# Tuning a minibinder against thiol peroxidase

The binder covered a surface of bacterial thiol peroxidase built mostly from loops, where exposed leucines and phenylalanines lay among acidic and small polar residues.

Target sequence: MATITLKGNPIHTSGELPKQGSAAPDFQLLRGDLARASLATFSGKKILNIFPSIDTPVCAISVRKFNELASKKGVTVLNISEDLPFAQKRFCGAEGLANVETLSAFRSSFGKDYGLEITDGPLAGLAARAVLVLDGDNKVLHAELVPEIAQEPNYDAALAAIG

Starting minibinder sequence: FREVERRLIRTAERAESPEDIHEAALDLVEEATGRRPRVPADRSEDLVVLLAEHYPPEDPEEALHNLAFAVRLYKAMRSGRPIEFLREWAREQ

On the target, this surface took in the loop around S53, D55 and T56, the stretch from E82 to F86, the F106 and R107 pair, and the loop from E117 to L126. The binder laid helix 4 across it, with support from helix 3. All structures and binding changes described here came from computational prediction, and none was observed in an experiment.

Each design made one replacement in the parent sequence, meaning the best binder up to that point.

## 1. R72H

The first design put histidine in place of R72, a helix 4 residue that rested against target A124. Introduced into this binder, R72H was a large setback for predicted binding. No reliable bound arrangement emerged, and the parent sequence was kept. Histidine may have lacked the reach or the hydrogen-bonding geometry that arginine offered the target loop.

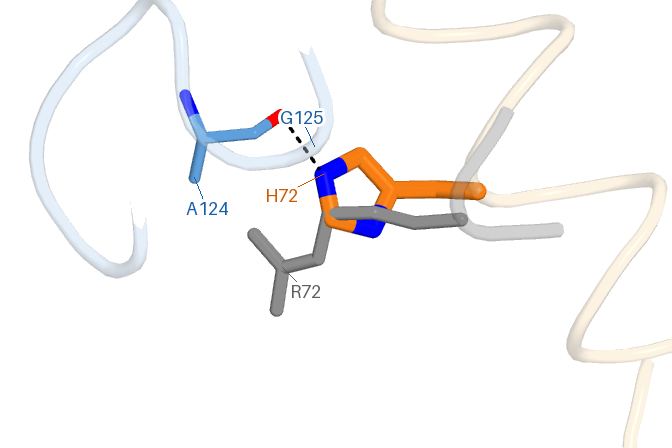
Binder R72H near target A124 and G125, with the old side chain in gray, the new one in orange and target residues in blue. Dashes in these pictures mark polar contacts in a single prediction; the text goes by what most predictions agree on, which may be fewer bonds.

## 2. L67Q

Binder L67, on helix 4, lay against target E82, D83 and L126 and was changed to glutamine. With L67Q, the binder was expected to bind less tightly. Its placement on the target became uncertain, and leucine stayed. A polar amide is costly to bury without hydrogen-bond partners, which could explain the loss.

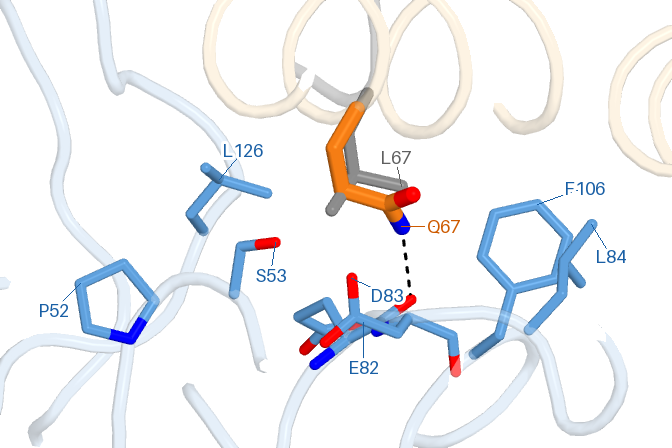
Binder L67Q among target P52, S53, E82, D83, L84, F106 and L126.

## 3. V71I

One helical turn along, V71I added a carbon to a valine that touched target E82, F106 and G125. Once it was made, binding to the target was likely to be far poorer. The complex could not be modelled with confidence, and the replacement was dropped. The space beside the target's G125 backbone may have been too tight for isoleucine.

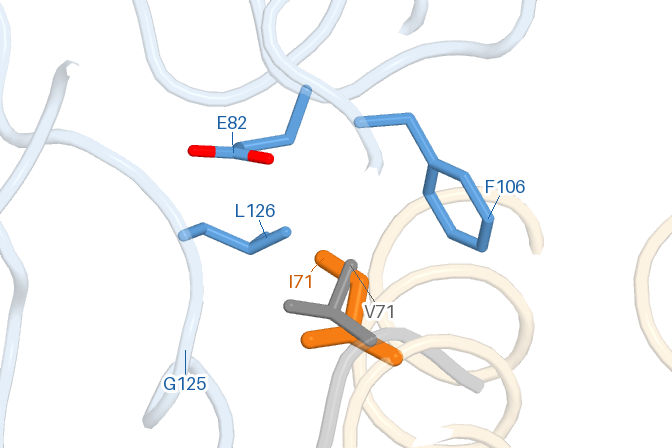
Binder V71I beside target E82, F106, G125 and L126.

## 4. V49S

On helix 3, serine replaced V49, which leaned on target L84. Predicted binding after V49S was about the same. Serine only grazed target L84, F106 and R107, suggesting that close nonpolar contact here contributed little. The parent sequence kept its valine.

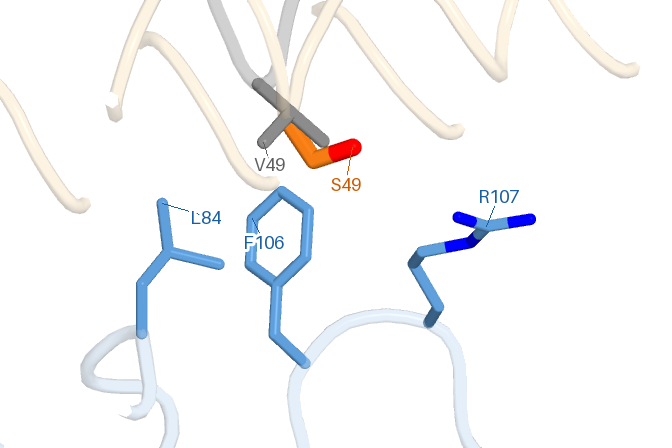
Binder V49S with target L84, F106 and R107.

## 5. A70M

A70M lengthened a helix 4 side chain that had scarcely reached target F106. Next to the parent sequence, this variant was predicted to bind about equally well. Methionine settled against F106, but binder V49 lost its contact with target L84, as did binder A68 with target L123. The gain and losses may have cancelled, and the replacement was not carried forward.

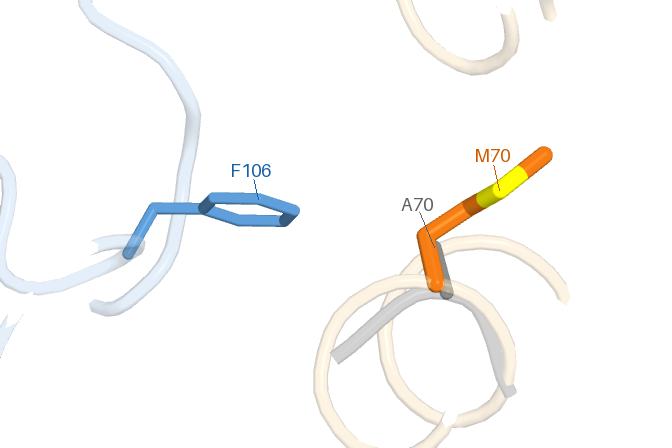
Binder A70M next to target F106.

## 6. A63I

Early in helix 4, A63 met target D55 and was exchanged for isoleucine. The modelled interface after A63I was plausibly as stable as before. Isoleucine touched the same aspartate, so the added bulk apparently fitted but gained nothing from a charged neighbour. Alanine remained in the parent sequence.

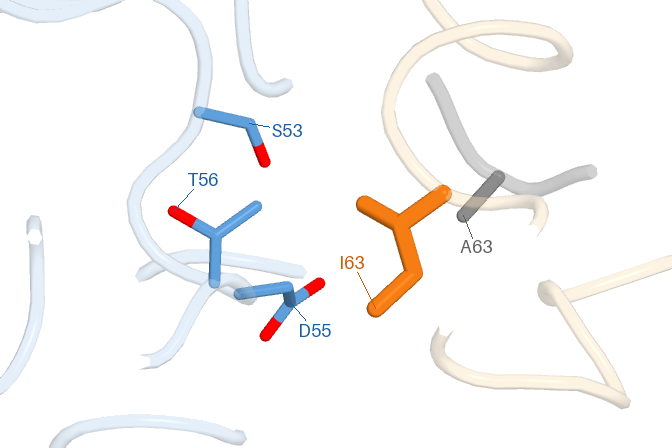
Binder A63I near target S53, D55 and T56.

## 7. F1M

F1M changed the binder's first residue, which sat in a loop and had no lasting contact with the target. Introduced into this binder, it was an improvement for predicted binding, and the design became the parent sequence.

Methionine made no lasting contact either. Elsewhere, binder A70 closed onto target F106, while binder A68 drew away from target L123. Any effect was presumably indirect, as these contacts did not explain the gain.

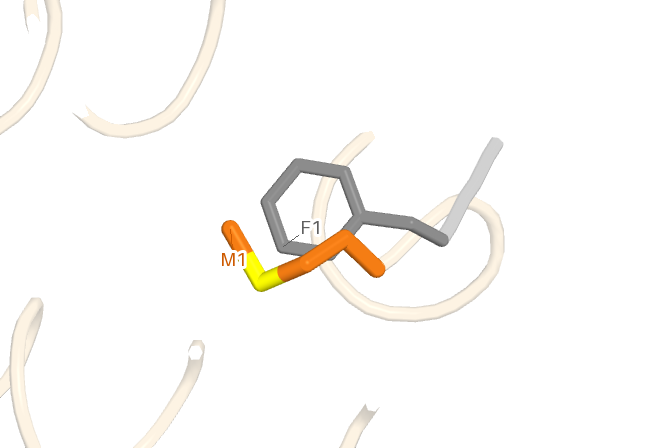
Binder F1M, with no target residue close enough to be drawn.

## 8. V71T

V71T swapped a methyl for a hydroxyl on the valine facing target E82, F106 and G125. With this replacement, the binder was expected to bind much less tightly. No dependable complex was obtained, and valine stayed. Since threonine has nearly the same shape, the result pointed to a need for nonpolar character beside the target's phenyl ring.

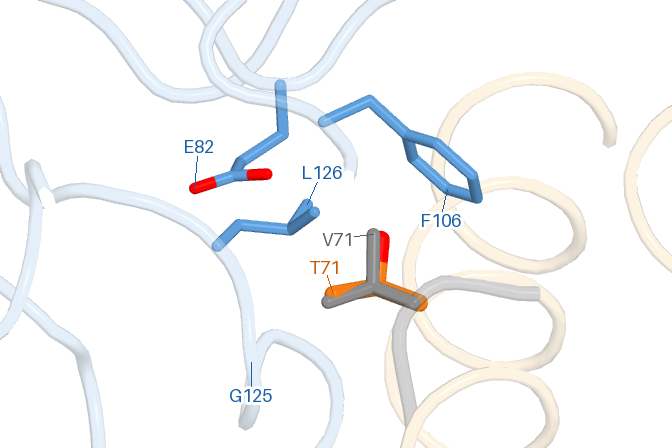
Binder V71T beside target E82, F106, G125 and L126.

## 9. L67M

Methionine took the place of binder L67, the leucine set against target E82, D83 and L126. With L67M made, binding was likely to be much poorer. The binder found no well-defined position, and the design was set aside. Hydrophobicity alone seemed insufficient, perhaps because a flexible, unbranched chain could not reproduce leucine's fit.

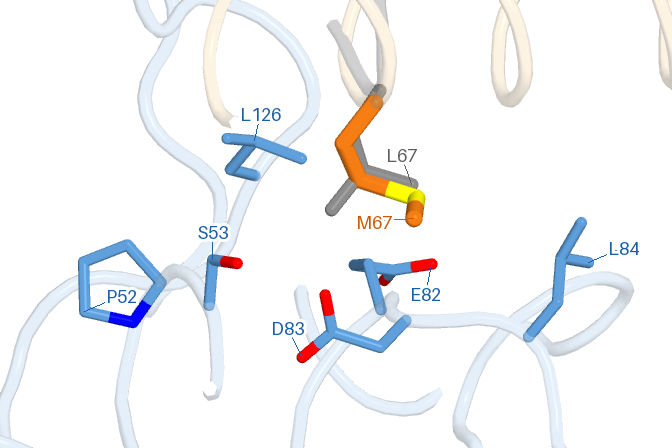
Binder L67M among target P52, S53, E82, D83, L84 and L126.

## 10. Y74W

Y74W enlarged the helix 4 aromatic residue that lay on target F106 and R107. Computed binding after the replacement was weaker, so tyrosine was retained. Tryptophan reached the same target residues, and the contacts alone gave no explanation. A less comfortable ring fit or the missing hydroxyl could have been responsible.

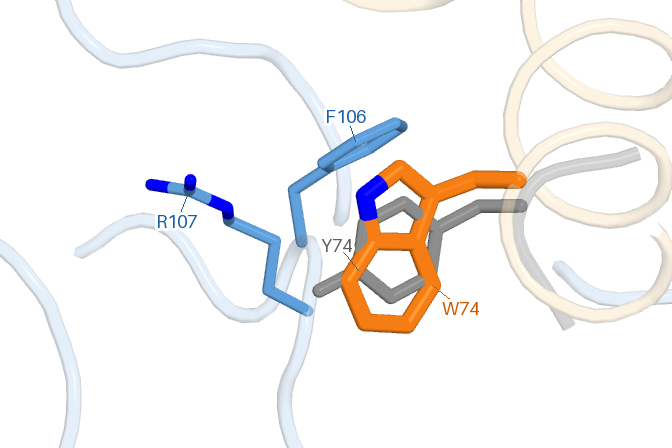
Binder Y74W with target F106 and R107.

## 11. A68V

Valine replaced A68 on helix 4, which in the parent sequence only brushed target P122, A124 and L126. Next to that parent, the A68V variant was predicted to bind the target better, and it was carried forward with F1M.

Valine nestled against target L123 and L126, although binder V71 lost its contact with target E82. The added methyl groups probably filled spare room beside the leucines, burying more nonpolar surface.

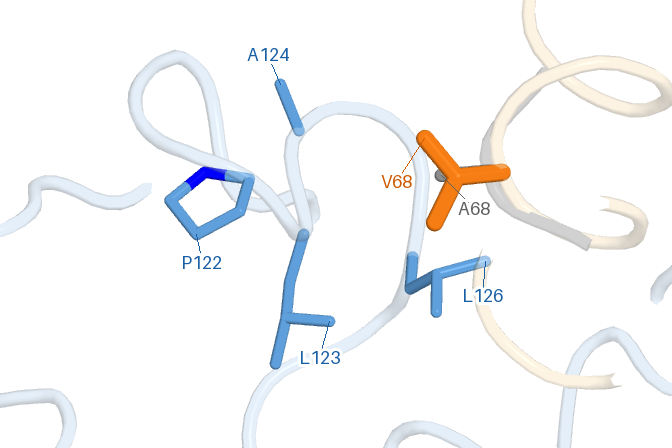
Binder A68V near target P122, L123, A124 and L126.

## 12. L64K

L64K placed a positive charge on helix 4 where leucine had touched target T56 and L123. The modelled interface afterwards was plausibly far less stable, and the parent sequence stood. Lysine lay against target D55 instead, without an evident salt bridge. Nearness to an acid apparently could not repay the loss of leucine's nonpolar contacts.

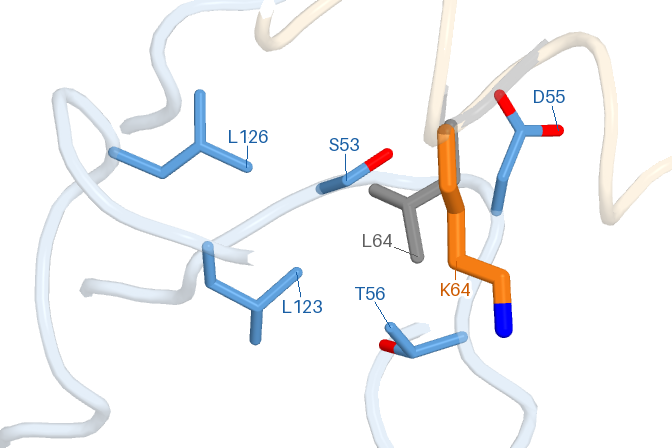
Binder L64K with target S53, D55, T56, L123 and L126.

## 13. L64Y

The same binder leucine, seated against target T56 and L123, was next changed to tyrosine. Introduced here, L64Y was a major setback for predicted binding and was discarded. The bound structure was too uncertain to assign contacts. A long, rigid ring with a polar tip probably fitted poorly where a compact aliphatic group had been.

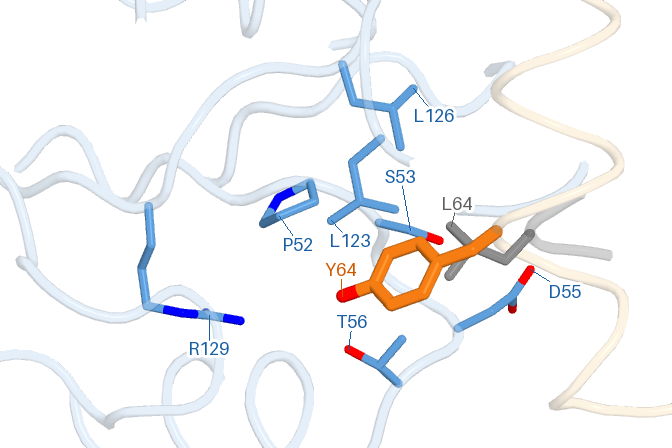
Binder L64Y among target P52, S53, D55, T56, L123, L126 and R129.

## 14. A63G

A63G removed the methyl group with which binder A63 met target D55. With it, the binder was expected to bind more tightly, and it joined F1M and A68V in the parent sequence.

Glycine itself hardly touched D55, but binder P60, a turn earlier, now rested on that aspartate. Although glycine usually costs helix stability, here it may have let the helix end settle closer, an opportunity that neither alanine nor isoleucine would have offered.

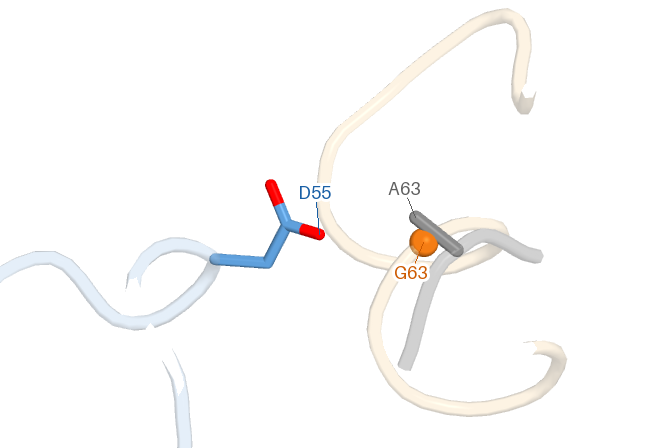
Binder A63G next to target D55.

## 15. R72V

Valine replaced binder R72, which by now both lay against target A124 and donated hydrogen bonds to the backbone of target G121 and A124. Once R72V was made, binding was likely to be far poorer. No convincing complex formed, and arginine was kept. Valine's side chain cannot donate hydrogen bonds, and together with the histidine result this suggested that the loop needed a donor with a long reach.

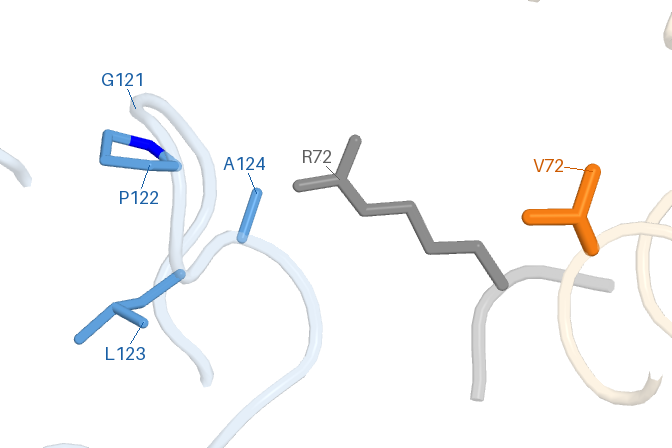
Binder R72V laid onto the parent's pose, near target G121, P122, L123 and A124.

## 16. L67F

L67F brought an aromatic ring to the site where leucine now contacted target S53, E82, D83 and L126. Predicted binding after the replacement was much weaker, leaving the parent sequence unchanged. The variant could not be placed reliably, possibly because the broad, flat ring crowded the surrounding loops.

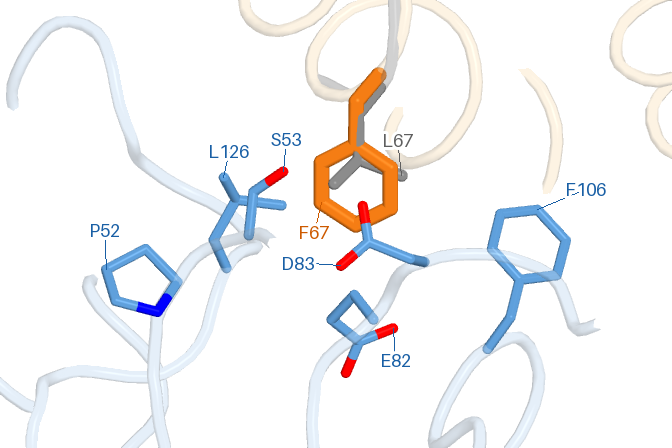
Binder L67F laid onto the parent's pose, among target P52, S53, E82, D83, F106 and L126.

## 17. L67A

L67A trimmed the same leucine, lodged among target S53, E82, D83 and L126, to a methyl group. Next to the parent sequence, the variant was predicted to bind far worse, and it was not adopted.

Alanine only skimmed target S53, D83 and L126. Binder V49 gained contact with target F86, and binder R72 gained a hydrogen bond to the target's P122 backbone, but binder P60 and A70 parted from target D55 and F106, respectively. The binder seemed to shift around a cavity it could no longer fill.

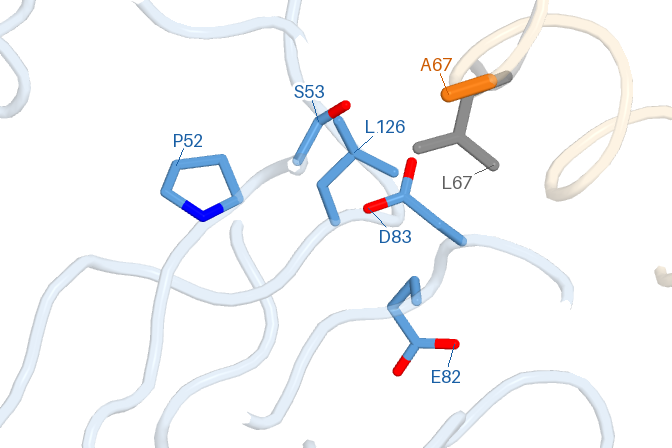
Binder L67A among target P52, S53, E82, D83 and L126.

## The resulting binder and what the target wanted

The best design overall was design 14, which combined F1M, A63G and A68V. It was predicted to bind far better than the starting minibinder, and its interface was modelled with confidence.

Final sequence: MREVERRLIRTAERAESPEDIHEAALDLVEEATGRRPRVPADRSEDLVVLLAEHYPPEDPEEGLHNLVFAVRLYKAMRSGRPIEFLREWAREQ

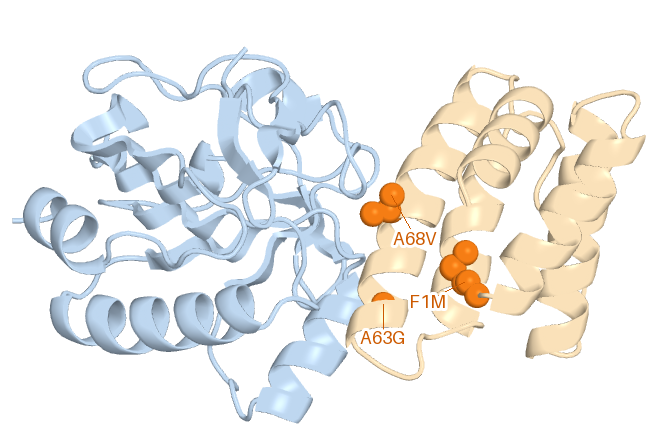
The whole final complex, with the target in pale blue, the binder in pale orange and the replacements F1M, A63G and A68V as orange spheres.

The predictions favored a closely fitted aliphatic core on binder helix 4: L64 against target T56 and L123, L67 against target S53, E82, D83 and L126, V68 against target L123 and L126, and V71 against target F106 and G125. Modest growth from alanine to valine helped at binder position 68, where contact had been loose.

Around that core, they favored arginine at binder position 72 to reach the target backbone, tyrosine over tryptophan at 74, and glycine at 63, with binder P60 meeting target D55. Methionine was preferred at binder position 1 for unclear reasons, while positions 49 and 70 tolerated the replacements tried. Binder K75 formed a salt bridge with target E117 and binder E53 lay on target F86, but neither was varied.

The changes to avoid, according to the predictions, were shortening binder R72, putting polar or charged groups at binder positions 64, 67 or 71, and altering the shape of those core side chains, even by as little as L67M or V71I.